User: How can a binder grip a mostly helical surface where small hydrophobic patches lie among charged side chains? My target is an Asp/Glu/Hydantoin racemase family protein.

Target: MRLLLINPNTNAGTTSMMRGIAQATASAGTVIDAMSAPYGVPLITNEEALAQSAKAVQALTGAITTAPPDGVIIAAFGDPGLAALRLRLSCPVTGIAEAGMAEAGAGRRPFAVVTTTPDLVSSITGLARAYGHEKTFRGVALTKGDVHAIMADHATLVEALAEACAEAIETMGAQALVIGGGPLGQAAQSLNLRFSVPVIAPIPAAVRLAQKRVSRGH

Starting minibinder: MSNYTTPEQRKIFDELFELEEEISEYLKKNGTKEERREFLMFFERLAERLERIARRAAERRAR

Modelled complex:
């Protein structure tokens, strides 16, 4: 099967990295192609940027239908453009927030989202409710410090996220965690080794779910 | 389900999103930054509601 990963931000380096993470997760015989948003911001940190990225994703509909994939993955935590593409495409469309939350909340397990972006807390909370997790969703745990400074250094990022993970477990009662960002996937691997509860990387979760949806349709 | 919408329904939604793009261009030239932001947020919520309706309708048909 062929899955198309859409990066809703404009950063081509991030697109390449996320495609690599998705391809490493994909089953044998699955090919991951990728596209970046044609406009917007290189890093999505607020609701306005998220809504702009939704428009940029929906603008790709023509290119997608010209060379239709078996499925689409929206590779930003917030699933921008998921609704638009589901209304307009004939193939399954999967969001990384959707998939990450589905895995974390499996078996009615309490879970939290851990992220670097305080201005997206309301959007993430709304998604958890829209996806039917209102009973198991414990909230969003935030890293401390400036998001751009944290994202500039991988070791700083992992430590900031580890602190937020610990807070989610200790004060929110989370029994699983979702790392709330597509580019944060490498940090999720390190963090999963450090904690006794699952730490779910959203891109791998989305690949698993997208492959399942394509296989059911076939 | 691999698709929530019929080809006829997808044509309707294509027209809706094309009109949204035209309205966005109008607001870019004639609206304030705040008015553009307000429309952008409102339309995104509309799209989310429509997707939920379409998904639920497809689920009822599959019963």
């Amino acid at each position: 099967m062929r899955l198309l990963l859409i990066n809703p931000n404009t950063n081509a380096g991030t697109t390449s990295m996320m495609r690599g993470i998705a391809q490493a997760t994909a089953s044998a015989g699955t090919v991951i192609d990728a596209m970046s948003a044609p406009y917007g911001v290189p890093l999505i940190t607020n609701e306005e940027a998220l809504a702009q990225s939704a428009k940029a994703v929906q603008a790709l509909t023509g290119a997608i239908t010209t060379a239709p994939p078996d499925g689409v993955i929206i590779a930003a935590f917030g699933d921008p453009g998921l609704a638009a593409l589901r209304l307009r495409l004939s193939c399954p469309v999967t969001g990384i927030a959707e998939a990450g939350m589905a895995e974390a909340g499996a078996g009615r397990r309490p879970f939290a989202v851990v992220t670097t972006t305080p201005d997206l807390v309301s959007s993430i909370t709304g998604l958890a409710r829209a996806y039917g997790h209102e009973k198991t969703f414990r909230g969003v745990a935030l890293t401390k410090g400036d998001v751009h400074a944290i994202m500039a250094d991988h070791a700083t990022l992992v430590e900031a996220l580890a602190e937020a993970c610990a807070e989610a477990i200790e004060t929110m009662g989370a029994q699983a965690l979702v790392i709330g960002g597509g580019p944060l996937g490498q940090a999720a691997q390190s963090l999963n080794l450090r904690f006794s509860v699952p730490v779910i990387a959203p891109i791998p979760a989305a690949v698993r779910l997208a492959q399942k949806r394509v296989s059911r349709g076939h | 389900m691999s698709n929530y919408t019929t080809p006829e329904q997808r044509k309707i939604f294509d027209e809706l999103f094309e009109l949204e793009e035209e309205i966005s261009e109008y607001l870019k030239k004639n609206g304030t930054k705040e008015e553009r932001r307000e429309f952008l947020m409102f339309f995104e919520r509309l799209a989310e509601r429509l997707e939920r309706i379409a998904r639920r309708a497809a689920e009822r048909r599959a019963r």

Expert: It has to cover alanine and leucine while accommodating nearby lysine, arginine and glutamate, which are costly to bury without partners. All structures and outcomes here are computed, not measured.

User: What do Q9E and R37F do?

Expert: Binder Gln9 has no lasting contact, while Arg37 forms a salt bridge with target Glu48. The variant ranks better and becomes the parent sequence. Phe37 lies against target Glu47 and Glu48, perhaps covering their aliphatic stems, though neither change is tested alone.

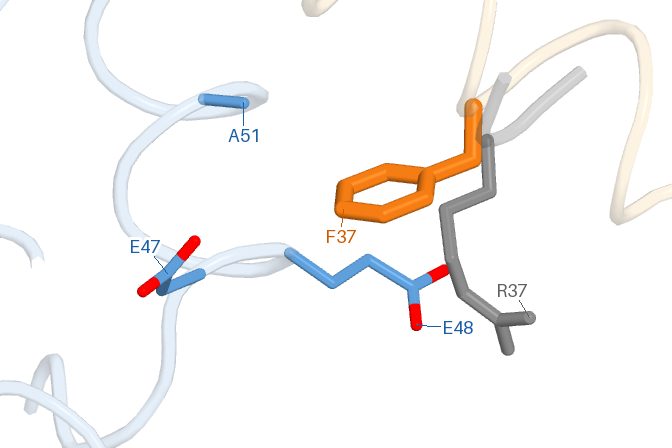
R37F beside target Glu47, Glu48 and Ala51, with the old side chain gray, the new orange and target residues blue. Only one of the repeated predictions is pictured each time, with dashes for its possible hydrogen bonds; the description keeps to bonds found in a majority of the models.

User: And F17D with E20Y?

Expert: Binder Phe17 nestles among target Gln58, Ala84, Leu87 and Arg88, and Glu20 bonds to target Lys55 and Gln58. Predicted affinity falls sharply, and no reliable pose emerges. Putting a charge into a largely nonpolar niche is a likely cause.

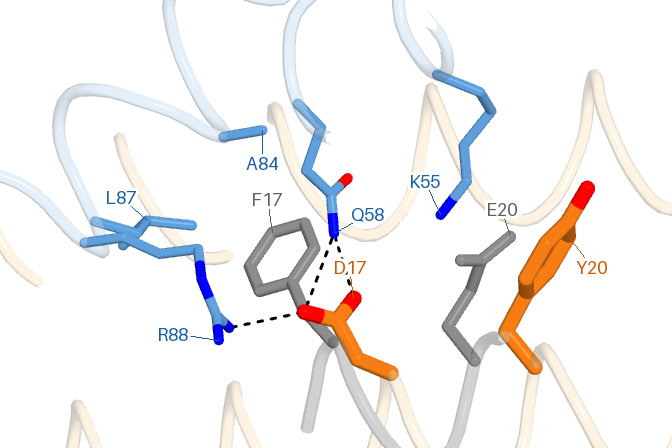
F17D and E20Y with target Lys55, Gln58, Ala84, Leu87 and Arg88.

User: What about D14N and A47R?

Expert: Binder Asp14 pairs with target Arg88, and Ala47 grazes target Ala83 and Leu87. This ranks far worse. Asn14 hydrogen-bonds to Arg88, while Arg47 reaches target Gln58, Ala84 and Leu87, possibly crowding binder Phe17.

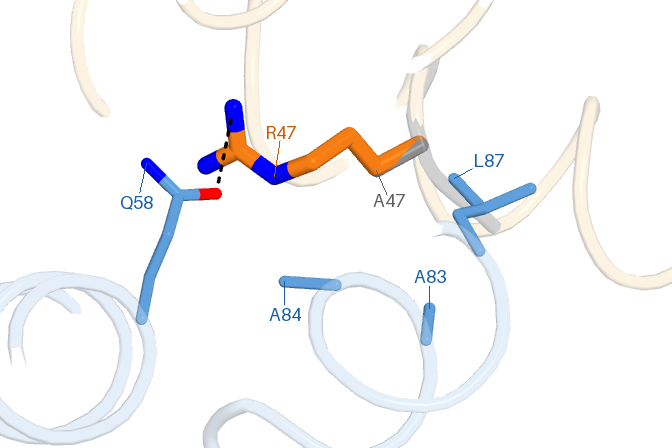
A47R with target Gln58, Ala83, Ala84 and Leu87.

User: How about E21K, T32S, F37R and M41R?

Expert: Binder Glu21 pairs with target Lys55, Phe37 and, lightly, Met41 touch the area around target Glu47, and Thr32 has no partner. The modelled interaction gets weaker. Arg37 regains its salt bridge, but Lys21 and Arg41 make no lasting contact. Losing an acid beside Lys55 may contribute.

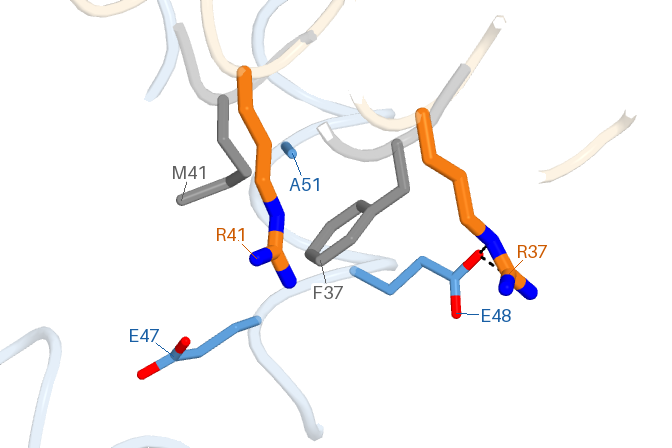
F37R and M41R near target Glu47, Glu48 and Ala51.

User: Suppose two acids are shortened, with E20D and E21D?

Expert: Both binder glutamates form salt bridges with target Lys55. The ranking hardly moves, so the parent sequence stays. The aspartates keep both bridges, suggesting that length matters little here.

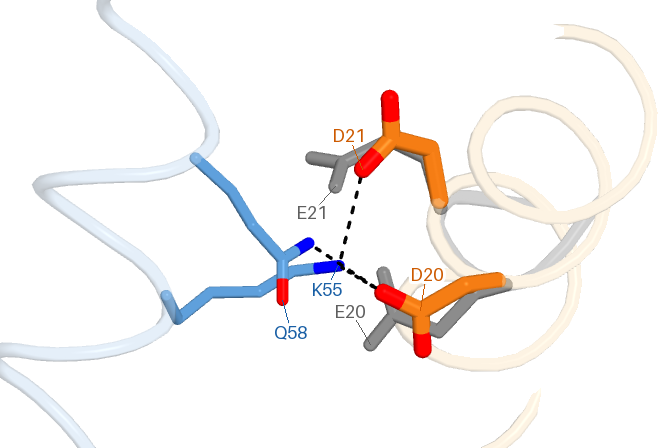
E20D and E21D with target Lys55 and Gln58.

User: What follows from L50P and E51A?

Expert: Binder Leu50 touches target Leu87, while Glu51 covers target Ala83, Arg86 and Leu87, pairing with the arginine. The variant ranks far worse and cannot be placed reliably. Proline probably disrupts the second helix, and alanine cannot form the salt bridge.

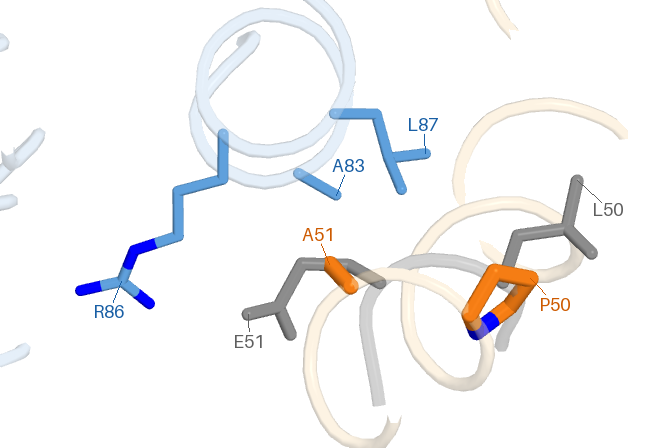
L50P and E51A with target Ala83, Arg86 and Leu87.

User: And R10L with L50F?

Expert: Binder Arg10 lies along target Arg88, Leu89 and Ser90, with Leu50 against target Leu87. The modelled interaction gets much weaker. With no trustworthy pose, lost arginine contacts and added aromatic bulk both remain possible causes.

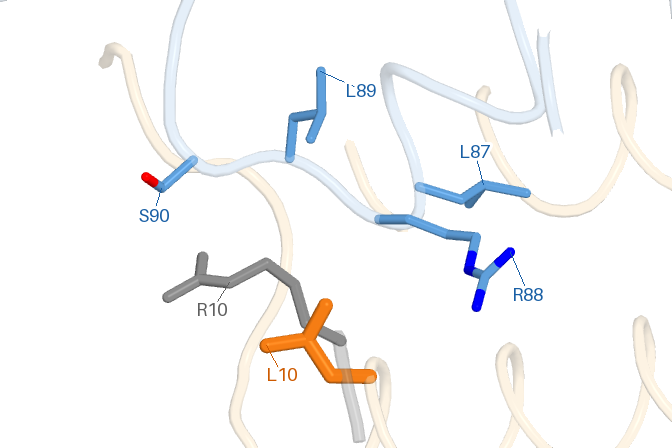
R10L beside target Leu87 through Ser90.

User: What about K33R and E51M?

Expert: Binder Lys33 brushes target Glu48, and Glu51 has its bridge to target Arg86. Predicted affinity falls steeply. Arg33 gains a salt bridge to Glu48, and Met51 keeps the packing without the charge, so leaving Arg86 unpaired is the likelier cost.

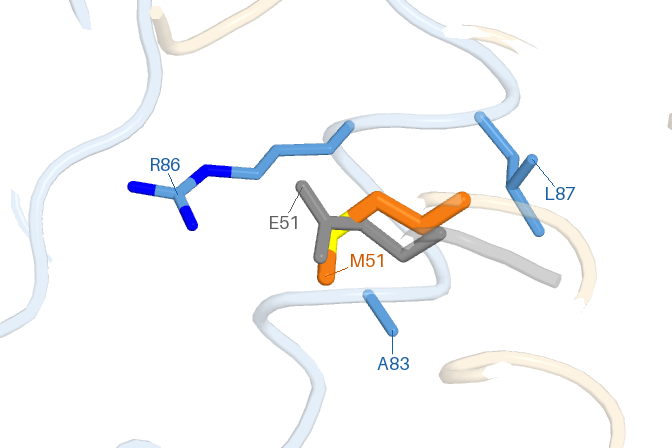
E51M with target Ala83, Arg86 and Leu87.

User: How does D14N fare alongside R36Y?

Expert: Binder Asp14 pairs with target Arg88, while Arg36 has no regular partner. The modelled interaction gets stronger, and both changes join the parent sequence. Asn14 hydrogen-bonds to Arg88 and rests against it, and Tyr36 skims target Lys55. This suggests A47R was the trouble in the earlier pairing.

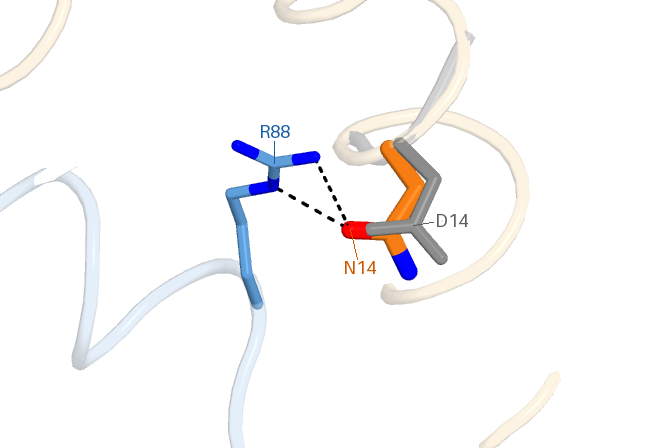
D14N beside target Arg88.

User: And E25D with E48V?

Expert: Binder Glu25 makes no lasting contact, and the binder's own Glu48 touches target Ala83. Predicted affinity is essentially unchanged, and neither change is kept. Val48 touches the same alanine, so that contact apparently needs no charge.

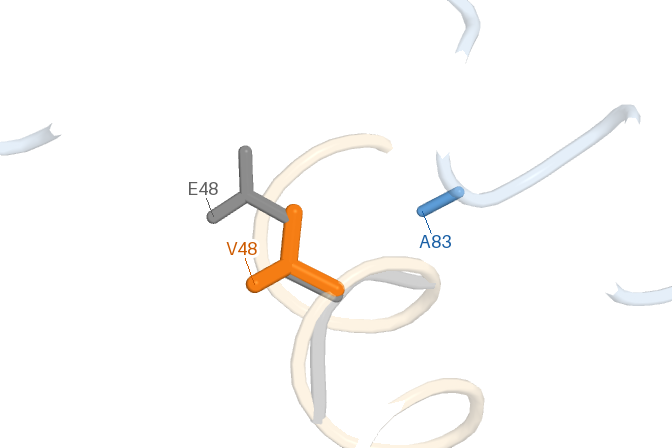
Binder E48V beside target Ala83.

User: What do L40S and E44R do?

Expert: Binder Leu40 sits on target Ala51 and Lys55, while Glu44 grazes target Ala54 and Gly81. The result ranks far worse, with no dependable pose. Serine may give up needed hydrophobic cover, and arginine may crowd the surface or repel Lys55.

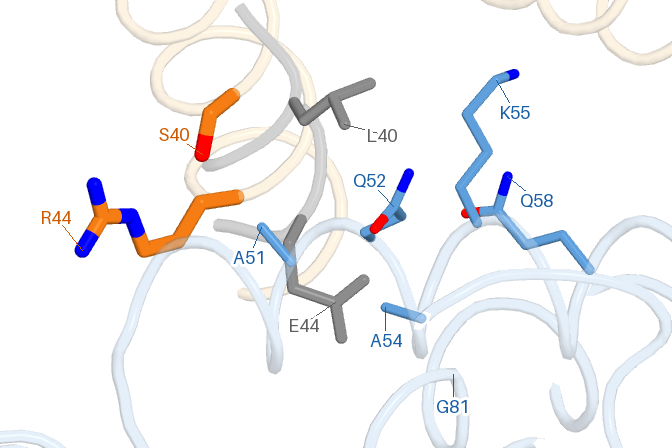
L40S and E44R laid onto the earlier pose, near target Ala51, Ala54, Lys55 and Gly81.

User: How about E20S and S24A?

Expert: Both binder residues engage target Lys55, Glu20 by salt bridge and Ser24 by hydrogen bond. The variant ranks about level and is not adopted. Ser20 hydrogen-bonds to target Gln58 and Ala24 still touches Lys55, so those two polar links seem dispensable.

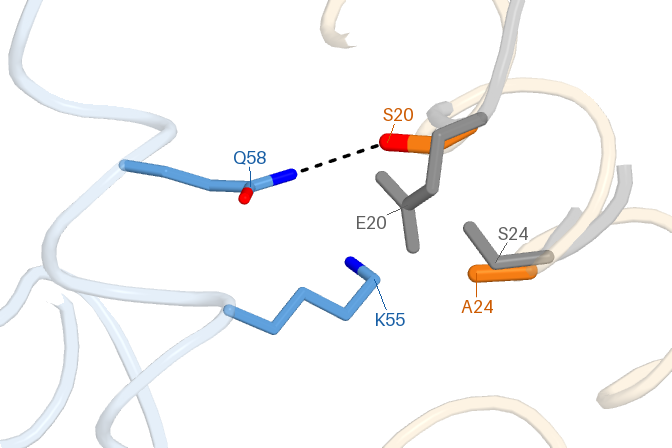
E20S and S24A with target Lys55 and Gln58.

User: What of M1G, F13N, F37D and F43R?

Expert: Binder Phe13 touches target Leu87, and Phe37 target Glu48. Met1 brushes target Pro92 and Arg213, and Phe43 target Gln58. Predicted affinity holds roughly steady, leaving the parent sequence in place. Gly1 grazes target Ser90, and Asn13 and Asp37 keep the old partners. However, Asp37 and Arg43 now sit near like charges, and binder Phe17 loses some packing. The contacts do not explain this tolerance.

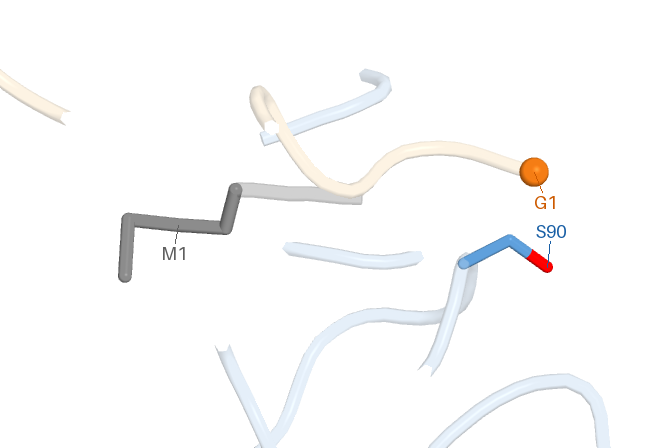
M1G near target Ser90, with the old binder laid onto the new pose.

User: And E21D, S24A, E25D and E44N together?

Expert: Binder Glu21 and Ser24 engage target Lys55, Glu25 is free, and Glu44 skims target Ala54 and Gly81. Predicted affinity rises, making this the parent sequence. Asp21 keeps the bridge, Ala24 keeps the packing, and Asn44 brushes target Ala51 and Ala54. Binder Asn14 also gains a hydrogen bond to the backbone of target Arg88. The first three changes appeared in neutral variants, which hints at E44N without isolating it.

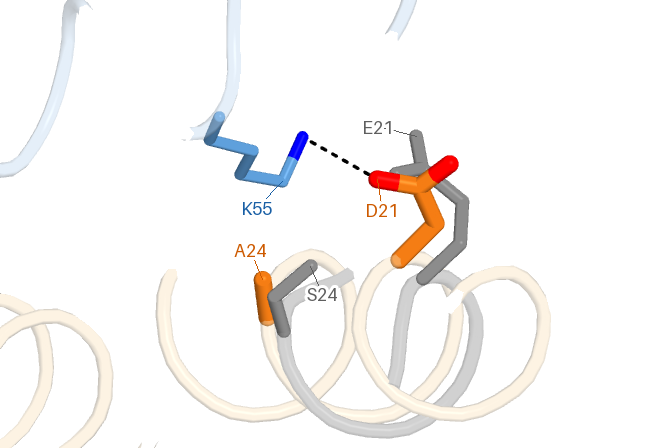
E21D and S24A beside target Lys55.

User: What about F17Y and E51H?

Expert: Binder Phe17 occupies its niche by target Leu87, and Glu51 lies over target Ala83, Arg86 and Leu87, now without a salt bridge. This ranks far worse. His51 keeps those neighbors, but Tyr17 loses Leu87, and binder Asn14 loses its backbone bond. The hydroxyl may displace the ring, though removing the acid could also matter.

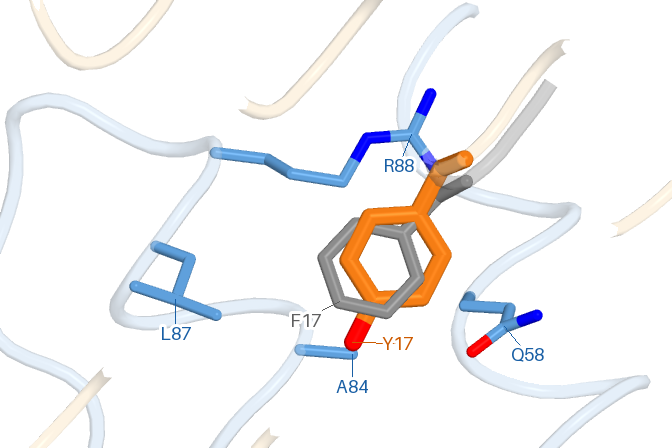
F17Y with target Gln58, Ala84, Leu87 and Arg88.

User: Which design is best overall?

Expert: The one carrying Q9E, D14N, E21D, S24A, E25D, R36Y, R37F and E44N. It ranks far better than the start and has a confidently predicted interface.

Its sequence: MSNYTTPEERKIFNELFELEDEIADYLKKNGTKEEYFEFLMFFNRLAERLERIARRAAERRAR

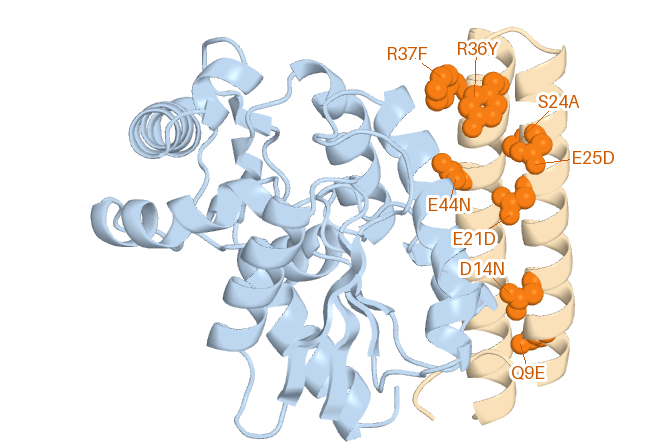
The final complex, with the target pale blue, the binder pale orange and side chains differing from the start as orange spheres.

User: So what does this target want?

Expert: The predictions favor hydrophobic side chains at binder positions 17 and 40: phenylalanine against target Ala84 and Leu87, and leucine over target Ala51 and Lys55. Around them, they favor Asn14 hydrogen-bonding to target Arg88, an acid of either length at 21 for target Lys55, Glu51 beside target Arg86, and Arg10 along target Arg88 to Ser90. Binder positions 20, 24, 37 and 48 appear more permissive.

Because the changes came in groups, individual blame is an inference. Still, the predictions argue against charge or a hydroxyl at binder position 17, a small polar residue at 40, arginine at 44 or 47, proline within the second helix, and giving up the acid at 21 or 51.